# Side-chain changes in an antibody Fv modelled against a DUF6129 protein

The target is a DUF6129 domain-containing protein from Betaproteobacteria, or possibly one domain of it: MISNDILGAVAAMVSEQGAGEAVVSTMRVRWPNLRFTYCSDDDMPPRLGPALTGPGFNLYLIANGDHCLALTKDPDVAIGVVVAEVVED

The starting design is an antibody Fv, numbered sequentially along each chain: VH: EVKLVESGGGLVQPGGSLRLSCATSGFNPLFTNEAWVRQPPGKALEWLAFIQNIAGFITTDYSASVKGRFTISRDNSQSILYLQMNTLRAEDSATYYCARPGDDEEPFPYWGQGTLVTVSA VL: QVLMTQTPLSLPVSLGDQASISCRSSQSLLDSDGDNMLEWYLQKPGQSPKLLIYKASNRASGVPDRFSGSGSGTDFTLKISRVEAEDLGVYYCFQGMKFPWTFGGGTKLEIK

The two are predicted to dock like this:
């Protein structure tokens, strides 16, 4: 479960520090029971859009499915966040 | 396009080790679900191992018959899926396949041609 | 572990016949989204397995509409409305609901 307060805090951290492994490492310390990873938004599959968009980044949620990990938009089942960097031309 | 090619099979003595490789192409390495399946000659298919990568989160699981002896792994920089097989037994003799998902939630439409492993004294 | 029981083990047919293959699981394959995590594969002689049906009833890309899957929970059926020579081989059901994932024992479709 990932509250709106946690999502807002994650988005603020990315806005302040920039998308990257450094900010994600800080998130892992702050929320040790949640999972965090970083990638390019270009690598995200097009079928499911982001749970939250911000300047230069998208946030996606990860949940335990019945049989494996899955992307979700439902924060109530979420166990982790993907910080996806959006590179402007 | 997605393509899978297994290699590394051969003849090995009981108690020995082999590493199978599955060269993969045409996929996003950050969103993979890959499996190893074997088939002893004239017998049914048997699922062995699974590796999932979702944006850097890695999950593995194994059949009871191989857990503790076999290890599934992946080298994303080379696009190679591995199966490390240790402590091999005669009952591990089979054709070994790698398989991966397709688009639109198809679980395993893509399979390699298989590589034969024979465990014999 | 989830046991997958296929019947019959061998199914002799004439070309053009309807064929029906049963798969029974020891536990429900219905997930929390309402999907049945049941797949059907065909392995033709000397070939790798080919996905036919996923989620019990969805045809995979390129699979002819003479193949249909049905069932829910623990009882599943694959039907072939008009068997063609290219349909001969061994059919496997597979559950992807619970680790370890398991195949059925196979059903050989052959000319009588």
């Amino acid at each position: 479960m990932i509250s709106n307060d946690i999502l807002g805090a994650v988005a603020a951290m990315v806005s302040e520090q920039g998308a990257g492994e450094a900010v994600v490492s800080t998130m892992r310390v702050r929320w040790p029971n949640l999972r965090f990873t970083y990638c390019s938004d270009d690598d995200m599959p097009p079928r499911l859009g982001p749970a939250l968009t911000g300047p230069g980044f998208n946030l996606y949620l990860i949940a335990n499915g019945d049989h494996c990990l899955a992307l979700t938009k439902d924060p109530d089942v979420a166990i982790g966040v993907v910080v996806a960097e959006v590179v402007e031309d | 396009e997605v393509k899978l090619v297994e290699s590394g099979g051969g003849l090995v003595q009981p108690g020995g080790s082999l590493r199978l490789s599955c060269a993969t192409s045409g996929f996003n390495p950050l969103f993979t679900n890959e499996a190893w399946v074997r088939q002893p000659p004239g017998k049914a298919l048997e699922w062995l191992a699974f590796i999932q990568n979702i944006a850097g989160f890695i999950t593995t699981d194994y059949s009871a018959s191989v857990k503790g002896r076999f290890t599934i792994s992946r080298d994303n920089s080379q696009s190679i899926l591995y199966l490390q097989m240790n402590t091999l037994r005669a009952e591990d003799s089979a054709t070994y396949y790698c398989a991966r998902p397709g688009d639109d939630e198809e679980p395993f439409p893509y399979w390699g041609q298989g590589t034969l492993v024979t465990v014999s004294a | 572990q989830v046991l997958m029981t296929q019947t019959p083990l061998s199914l002799p047919v004439s070309l053009g016949d309807q064929a029906s293959i049963s798969c029974r699981s020891s536990q429900s394959l219905l997930d929390s989204d309402g999907d049945n995590m049941l797949e059907w594969y065909l392995q033709k002689p000397g070939q790798s397995p080919k996905l036919l049906i996923y989620k019990a009833s969805n045809r995979a890309s390129g699979v002819p509409d003479r193949f249909s899957g049905s069932g829910s929970g623990t009882d599943f059926t694959l039907k072939i409305s008009r068997v063609e020579a290219e349909d001969l081989g061994v059919y496997y059901c597979f559950q992807g609901m619970k680790f370890p994932w398991t195949f059925g024992g196979g059903t050989k479709l052959e000319i009588k």

The site combines strands and loops. VH CDR-H1 lies against the target's helical Asp43 and the loop residues Met44 and Pro45, while CDR-H2 covers a strand surface that includes Arg35, Thr37, Ile62, Leu69 and Val82. VL meets the target loop carrying Asp66 and His67. All structures and outcomes here come from computation, and no affinity has been measured.

## VH F31G

The first step replaces VH Phe31, which rests against target Asp43, Met44 and Pro45, with glycine. The modelled interaction gets weaker, and the change is dropped. The variant has no reliable pose, but removing the ring probably costs nonpolar contact with the methionine and proline.

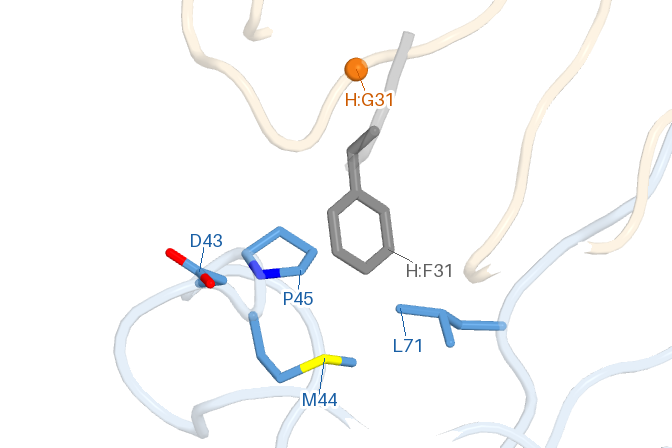
VH F31G laid onto the earlier pose, with the old side chain in gray, the new residue in orange and target Asp43, Met44, Pro45 and Leu71 in blue. The close-ups each come from a single predicted structure, whose polar contacts are dashed; the text counts only contacts that most of the models share.

## VL D31S

VL Asp31 touches target Asp66, bringing like charges together, and this step makes it serine. The variant is predicted to bind more weakly, so aspartate stays. Its placement is uncertain, and the earlier contacts do not explain the loss: any relief of repulsion appears to be outweighed by something else the aspartate provides.

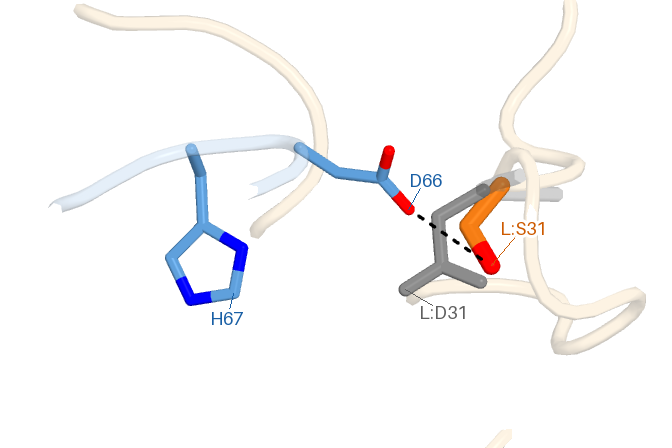
VL D31S, shown with target Asp66 and His67.

## VH N28I

Isoleucine takes the place of VH Asn28, which hydrogen-bonds to the backbone of target Asp43. Predicted binding weakens, and the change is discarded. No dependable pose emerges, although a hydrocarbon side chain cannot form the amide's hydrogen bond, which may account for the result.

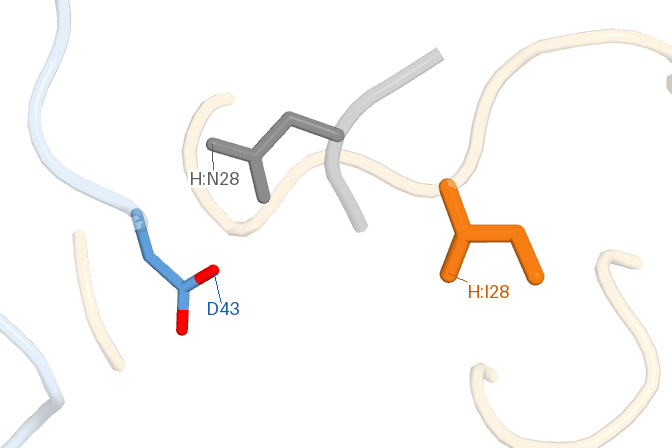
VH N28I laid onto the earlier pose, beside target Asp43.

## VL S32N

VL Ser32 hydrogen-bonds to target Asp66 through both its backbone and its side chain. With asparagine here, the modelled interaction gets weaker, and serine is retained. The new geometry is unresolved. Asparagine can also donate hydrogen bonds, but it may be too long for an arrangement that suits a short hydroxyl.

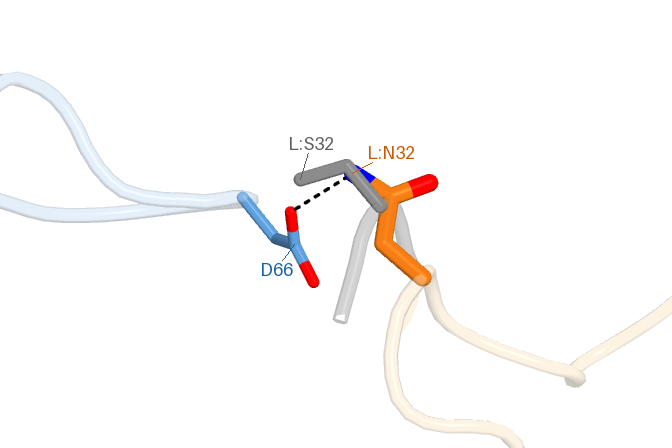
VL S32N, shown with target Asp66.

## VL M37E

This step puts glutamate in place of VL Met37, which lies against target His67. The Fv is predicted to bind more weakly, leaving the starting sequence as the best design so far. The model cannot place the variant with confidence. A carboxylate is costly to bury, and probably covers the histidine ring less well than methionine does.

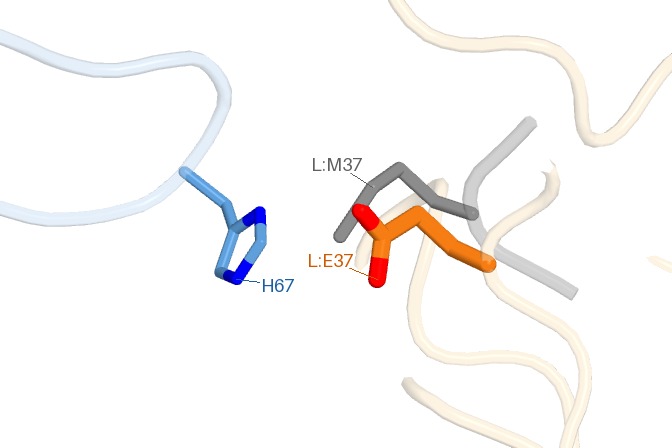
VL M37E, shown with target His67.

## VH A55V

VH Ala55, in CDR-H2, makes a backbone hydrogen bond to target Thr37 and touches Val82. When it becomes valine, the modelled interaction gets stronger, and this variant becomes the best design so far.

Valine keeps the hydrogen bond and fits against target Thr37 and Cys39 as well as Val82. Nearby, VH Phe57 gains contact with target Gly80, while VH Ile54 loses contact with target Ala70. The added methyl groups likely fill space over the strands that alanine leaves open.

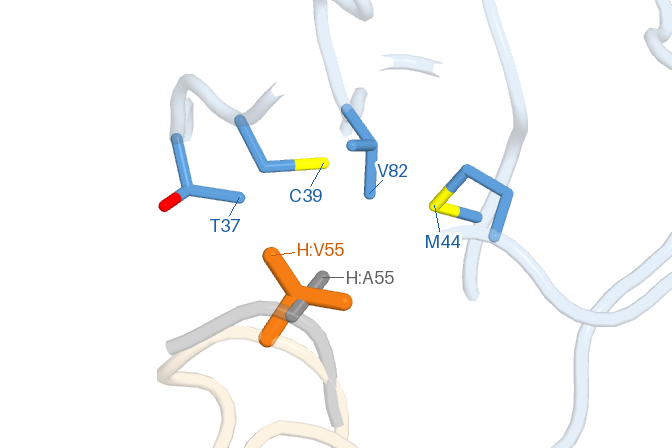
VH A55V among target Thr37, Cys39, Met44 and Val82.

## VH N28T and G56T

Threonine replaces both VH Asn28, the partner of the target's Asp43 backbone, and VH Gly56, which only grazes target Arg35. Predicted binding is much weaker, and neither change is kept.

With no trustworthy pose, the causes remain speculative. Threonine may be too short to reproduce the asparagine's bond, and its branching could strain a loop shaped around glycine. The step does not separate these effects.

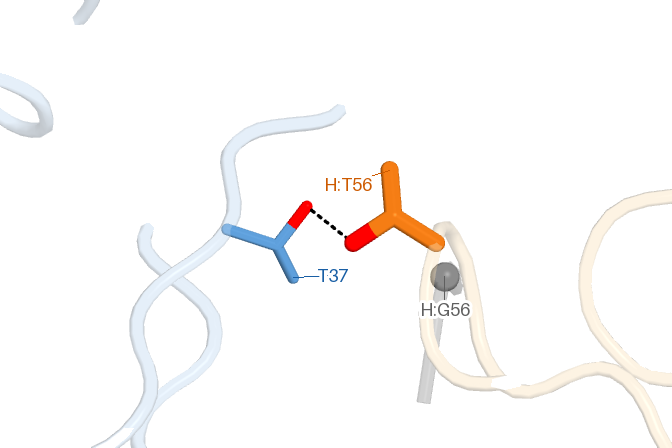
VH G56T, shown with target Thr37.

## VH V55S and VL D33R

VH Val55, seated on target Thr37, Cys39 and Val82, becomes serine, and VL Asp33, at the fringe of target Asp66, becomes arginine. The modelled interaction weakens sharply, so the pair is set aside.

The variant lacks a well-defined pose. A small polar residue at VH 55 would surrender the packing that valine adds over alanine, but the arginine could also contribute, despite carrying a charge opposite to that of Asp66.

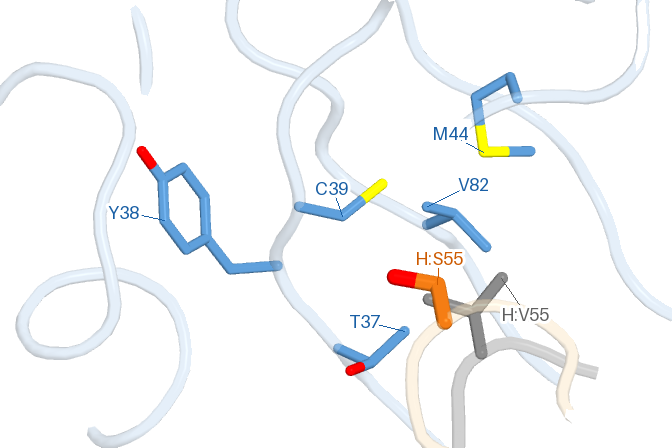
VH V55S among target Thr37, Tyr38, Cys39, Met44 and Val82.

## VH F31P and VL D31S

Proline replaces VH Phe31, now resting on target Met44 and Pro45, and serine again replaces VL Asp31. In the best design so far, that aspartate hydrogen-bonds to target His67 while still adjoining Asp66. This variant is predicted to bind far more weakly and is not pursued.

Its position on the target is again uncertain. Proline, like glycine, removes the aromatic ring, and the serine is already unfavorable alone in the starting design. Losing the bond to His67 offers a possible reason for its cost here.

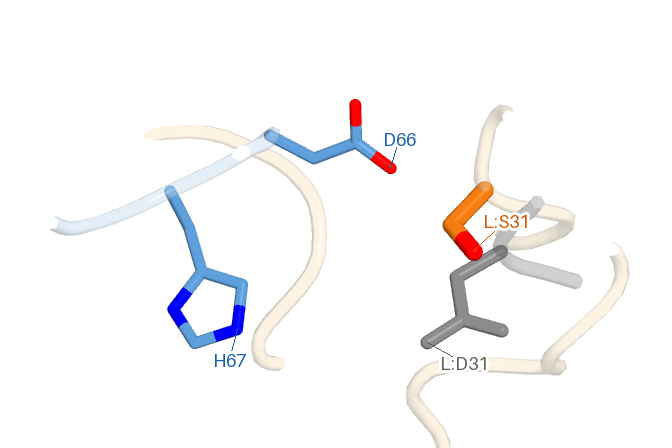
VL D31S, shown with target Asp66 and His67.

## VH G102E and VL G96L

VH Gly102, in CDR-H3, has no lasting contact with the target, and VL Gly96, in CDR-L3, just brushes target His67. They become glutamate and leucine, respectively. The modelled interaction gets stronger, and both changes carry forward.

The contacts do not explain this, since the glutamate finds no steady partner and the leucine remains marginal to His67. Replacing glycines may restrain the loops, but neither change can be credited individually.

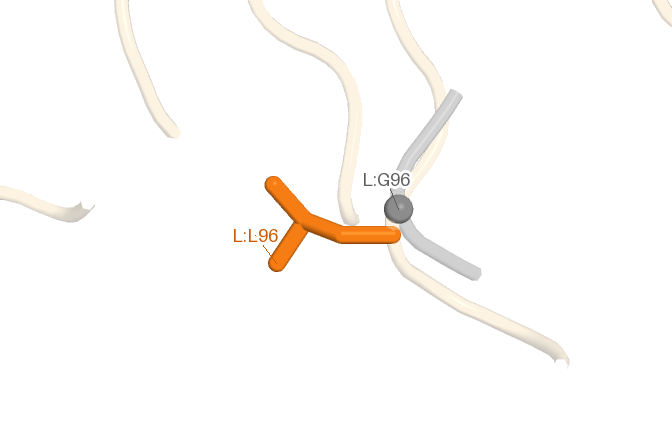
VL G96L, with no target residue close enough to be drawn.

## VL W101R

VL Trp101, also in CDR-L3, makes only glancing contact with target His67. With arginine in its place, the Fv is predicted to bind more tightly and becomes the best design so far.

The arginine hydrogen-bonds to the His67 backbone. VH Ile54 regains target Ala70, while VH Phe50 loses contact with target Cys68 and VL Met97 with target Asp66. A long, flexible donor probably suits this loop because it can reach a backbone carbonyl that the rigid indole does not engage.

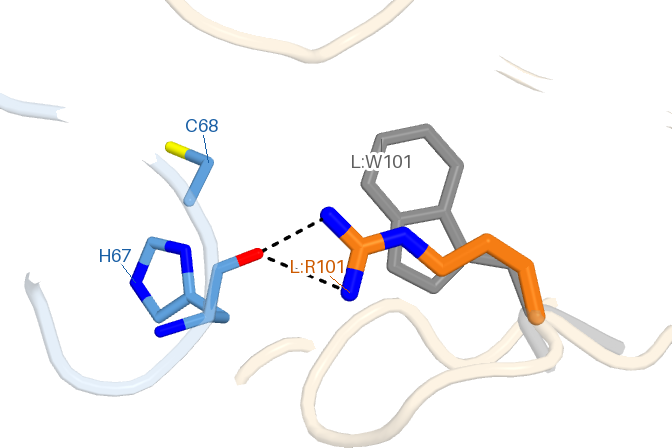
VL W101R, shown with target His67 and Cys68.

## VL N36S

Serine replaces VL Asn36, a CDR-L1 residue without a steady target contact. Predicted binding is essentially unchanged, and asparagine stays. The serine does not engage the target either, which probably explains the tolerance.

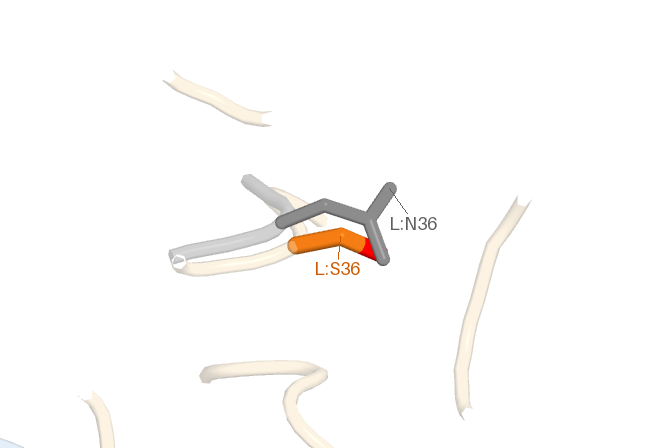
VL N36S, with no target residue near enough to be shown.

## VH I58V and F108Y

VH Ile58, which skims target Arg35, becomes valine, and VH Phe108, which has no persistent target contact, becomes tyrosine. The modelled interaction stays about the same, so neither is adopted.

Valine lightly touches target Arg35 and Leu69, tyrosine finds no partner, and VH Gln52 gains contact with target Cys68. Both changes are conservative and peripheral, so they likely have little leverage.

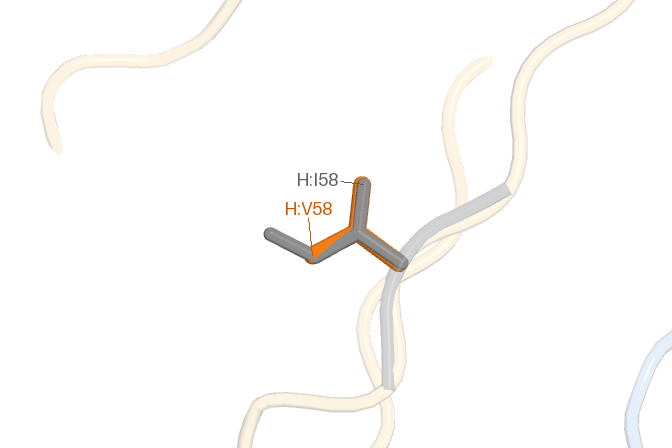
VH I58V, with no target residue close enough to be drawn.

## VH L30I and F57A

VH Leu30, which leans on target Asp43, becomes isoleucine. Alanine simultaneously replaces VH Phe57, whose ring spans target Arg35, Thr37, Ile62, Gly80 and Val81. The design is predicted to bind much more weakly, and both changes are abandoned.

Isoleucine keeps Asp43 and adds target Cys39, whereas alanine scarcely reaches Arg35, Thr37, Ile62 and Leu69. Uncovering this broad strand surface is the likelier cause, although neither change is tested alone.

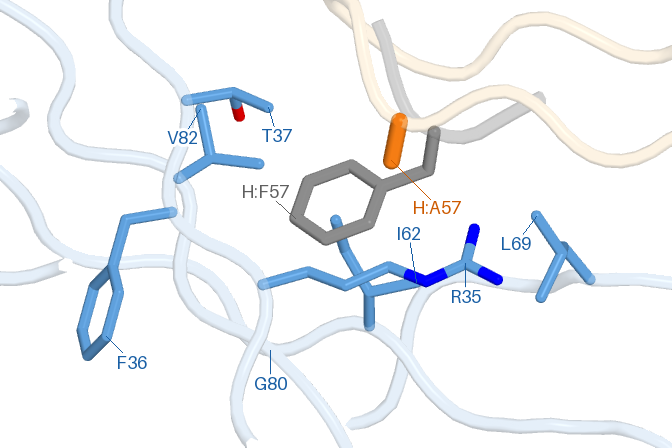
VH F57A among target Arg35, Phe36, Thr37, Ile62, Leu69, Gly80 and Val82.

## VH P101A and P107A

Alanines replace VH Pro101 and Pro107, which flank the acidic stretch of CDR-H3 and have no regular contact with the target. The modelled interaction gets stronger, and the pair is kept.

Neither alanine engages the target, but new contacts appear elsewhere: VH Asp104 with target Leu48, VH Ile54 with target Leu71, and VH Gln52 with target Cys68. Releasing the prolines' backbone constraints may let CDR-H3 settle closer, though their separate contributions are unknown.

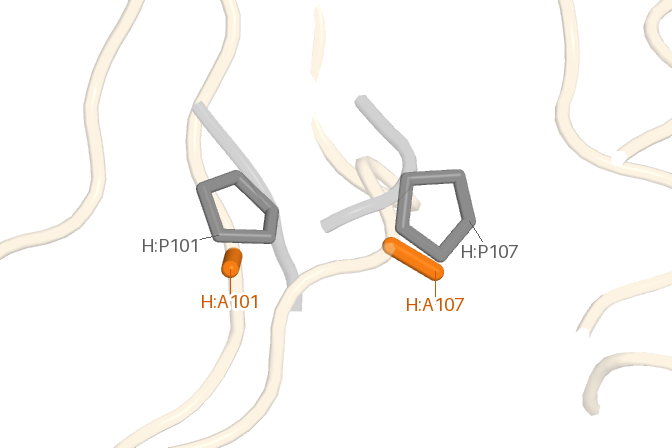
VH P101A and P107A, with no target residue near enough to be shown.

## VH I58T

Threonine replaces VH Ile58, now at the edge of target Arg35 and Leu69. Predicted binding holds steady, and isoleucine remains. Threonine makes the same faint contacts, suggesting, as valine does, that little depends on this side chain.

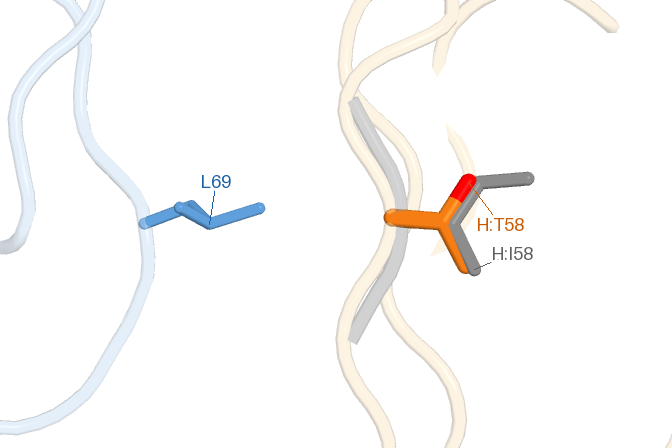
VH I58T, shown with target Leu69.

## The resulting design

The best design overall carries VH A55V, P101A, G102E and P107A, together with VL G96L and W101R. It is predicted to bind far more tightly than the starting Fv, with a confidently modelled interface.

Its sequence is: VH: EVKLVESGGGLVQPGGSLRLSCATSGFNPLFTNEAWVRQPPGKALEWLAFIQNIVGFITTDYSASVKGRFTISRDNSQSILYLQMNTLRAEDSATYYCARAEDDEEAFPYWGQGTLVTVSA VL: QVLMTQTPLSLPVSLGDQASISCRSSQSLLDSDGDNMLEWYLQKPGQSPKLLIYKASNRASGVPDRFSGSGSGTDFTLKISRVEAEDLGVYYCFQLMKFPRTFGGGTKLEIK

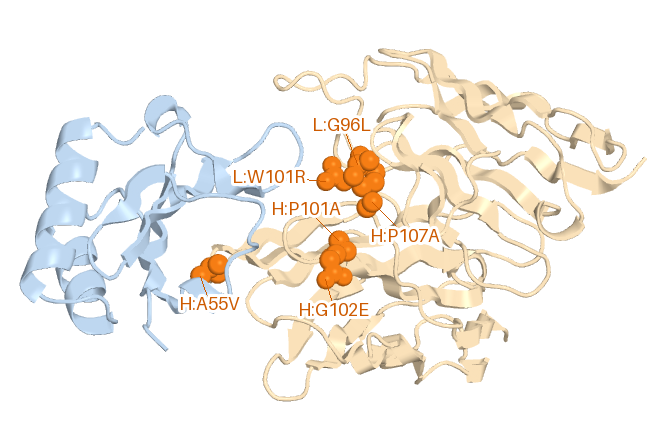
The whole final complex, with the target in pale blue, the Fv in pale orange and side chains that differ from the start as orange spheres.

## What the target wants from a binder

On the target's strands, the predictions favor nonpolar coverage from CDR-H2. VH Phe57 lays an aromatic ring over target Arg35, Thr37, Ile62 and Gly80, and VH Val55 supplies compact bulk against Cys39, Met44 and Val82. Beside them, VH Ile54 covers target Ile62 and Leu69 through Leu71, and VH Gln52 hydrogen-bonds to the Leu69 backbone. In CDR-H1, the models prefer an amide at VH 28 for the target's Asp43 backbone and an aromatic ring at VH 31 for Met44 and Pro45.

The target's Asp66–His67 loop appears to need precisely placed polar groups, namely VL Asp31, Ser32 and Arg101, with nonpolar VL Met37 against the histidine. In the final model, VH Asp104 and Glu105 also form salt bridges with target Arg47, and VH Glu106 hydrogen-bonds to His67, although no step tests these acids directly. Paired changes at VH 101 and 107, and at VH 102 and VL 96, improve predicted binding with almost no contact of their own.

The predictions argue against removing the VH 31 ring, replacing the VH 28 amide with isoleucine, lengthening VL Ser32 to asparagine or putting an acid at VL 37. Paired changes also caution against shrinking VH 55 or 57. VL Asp31 is favored over serine despite the neighboring like charge, while VH 58 and VL 36 tolerate the substitutions tried without predicted gain.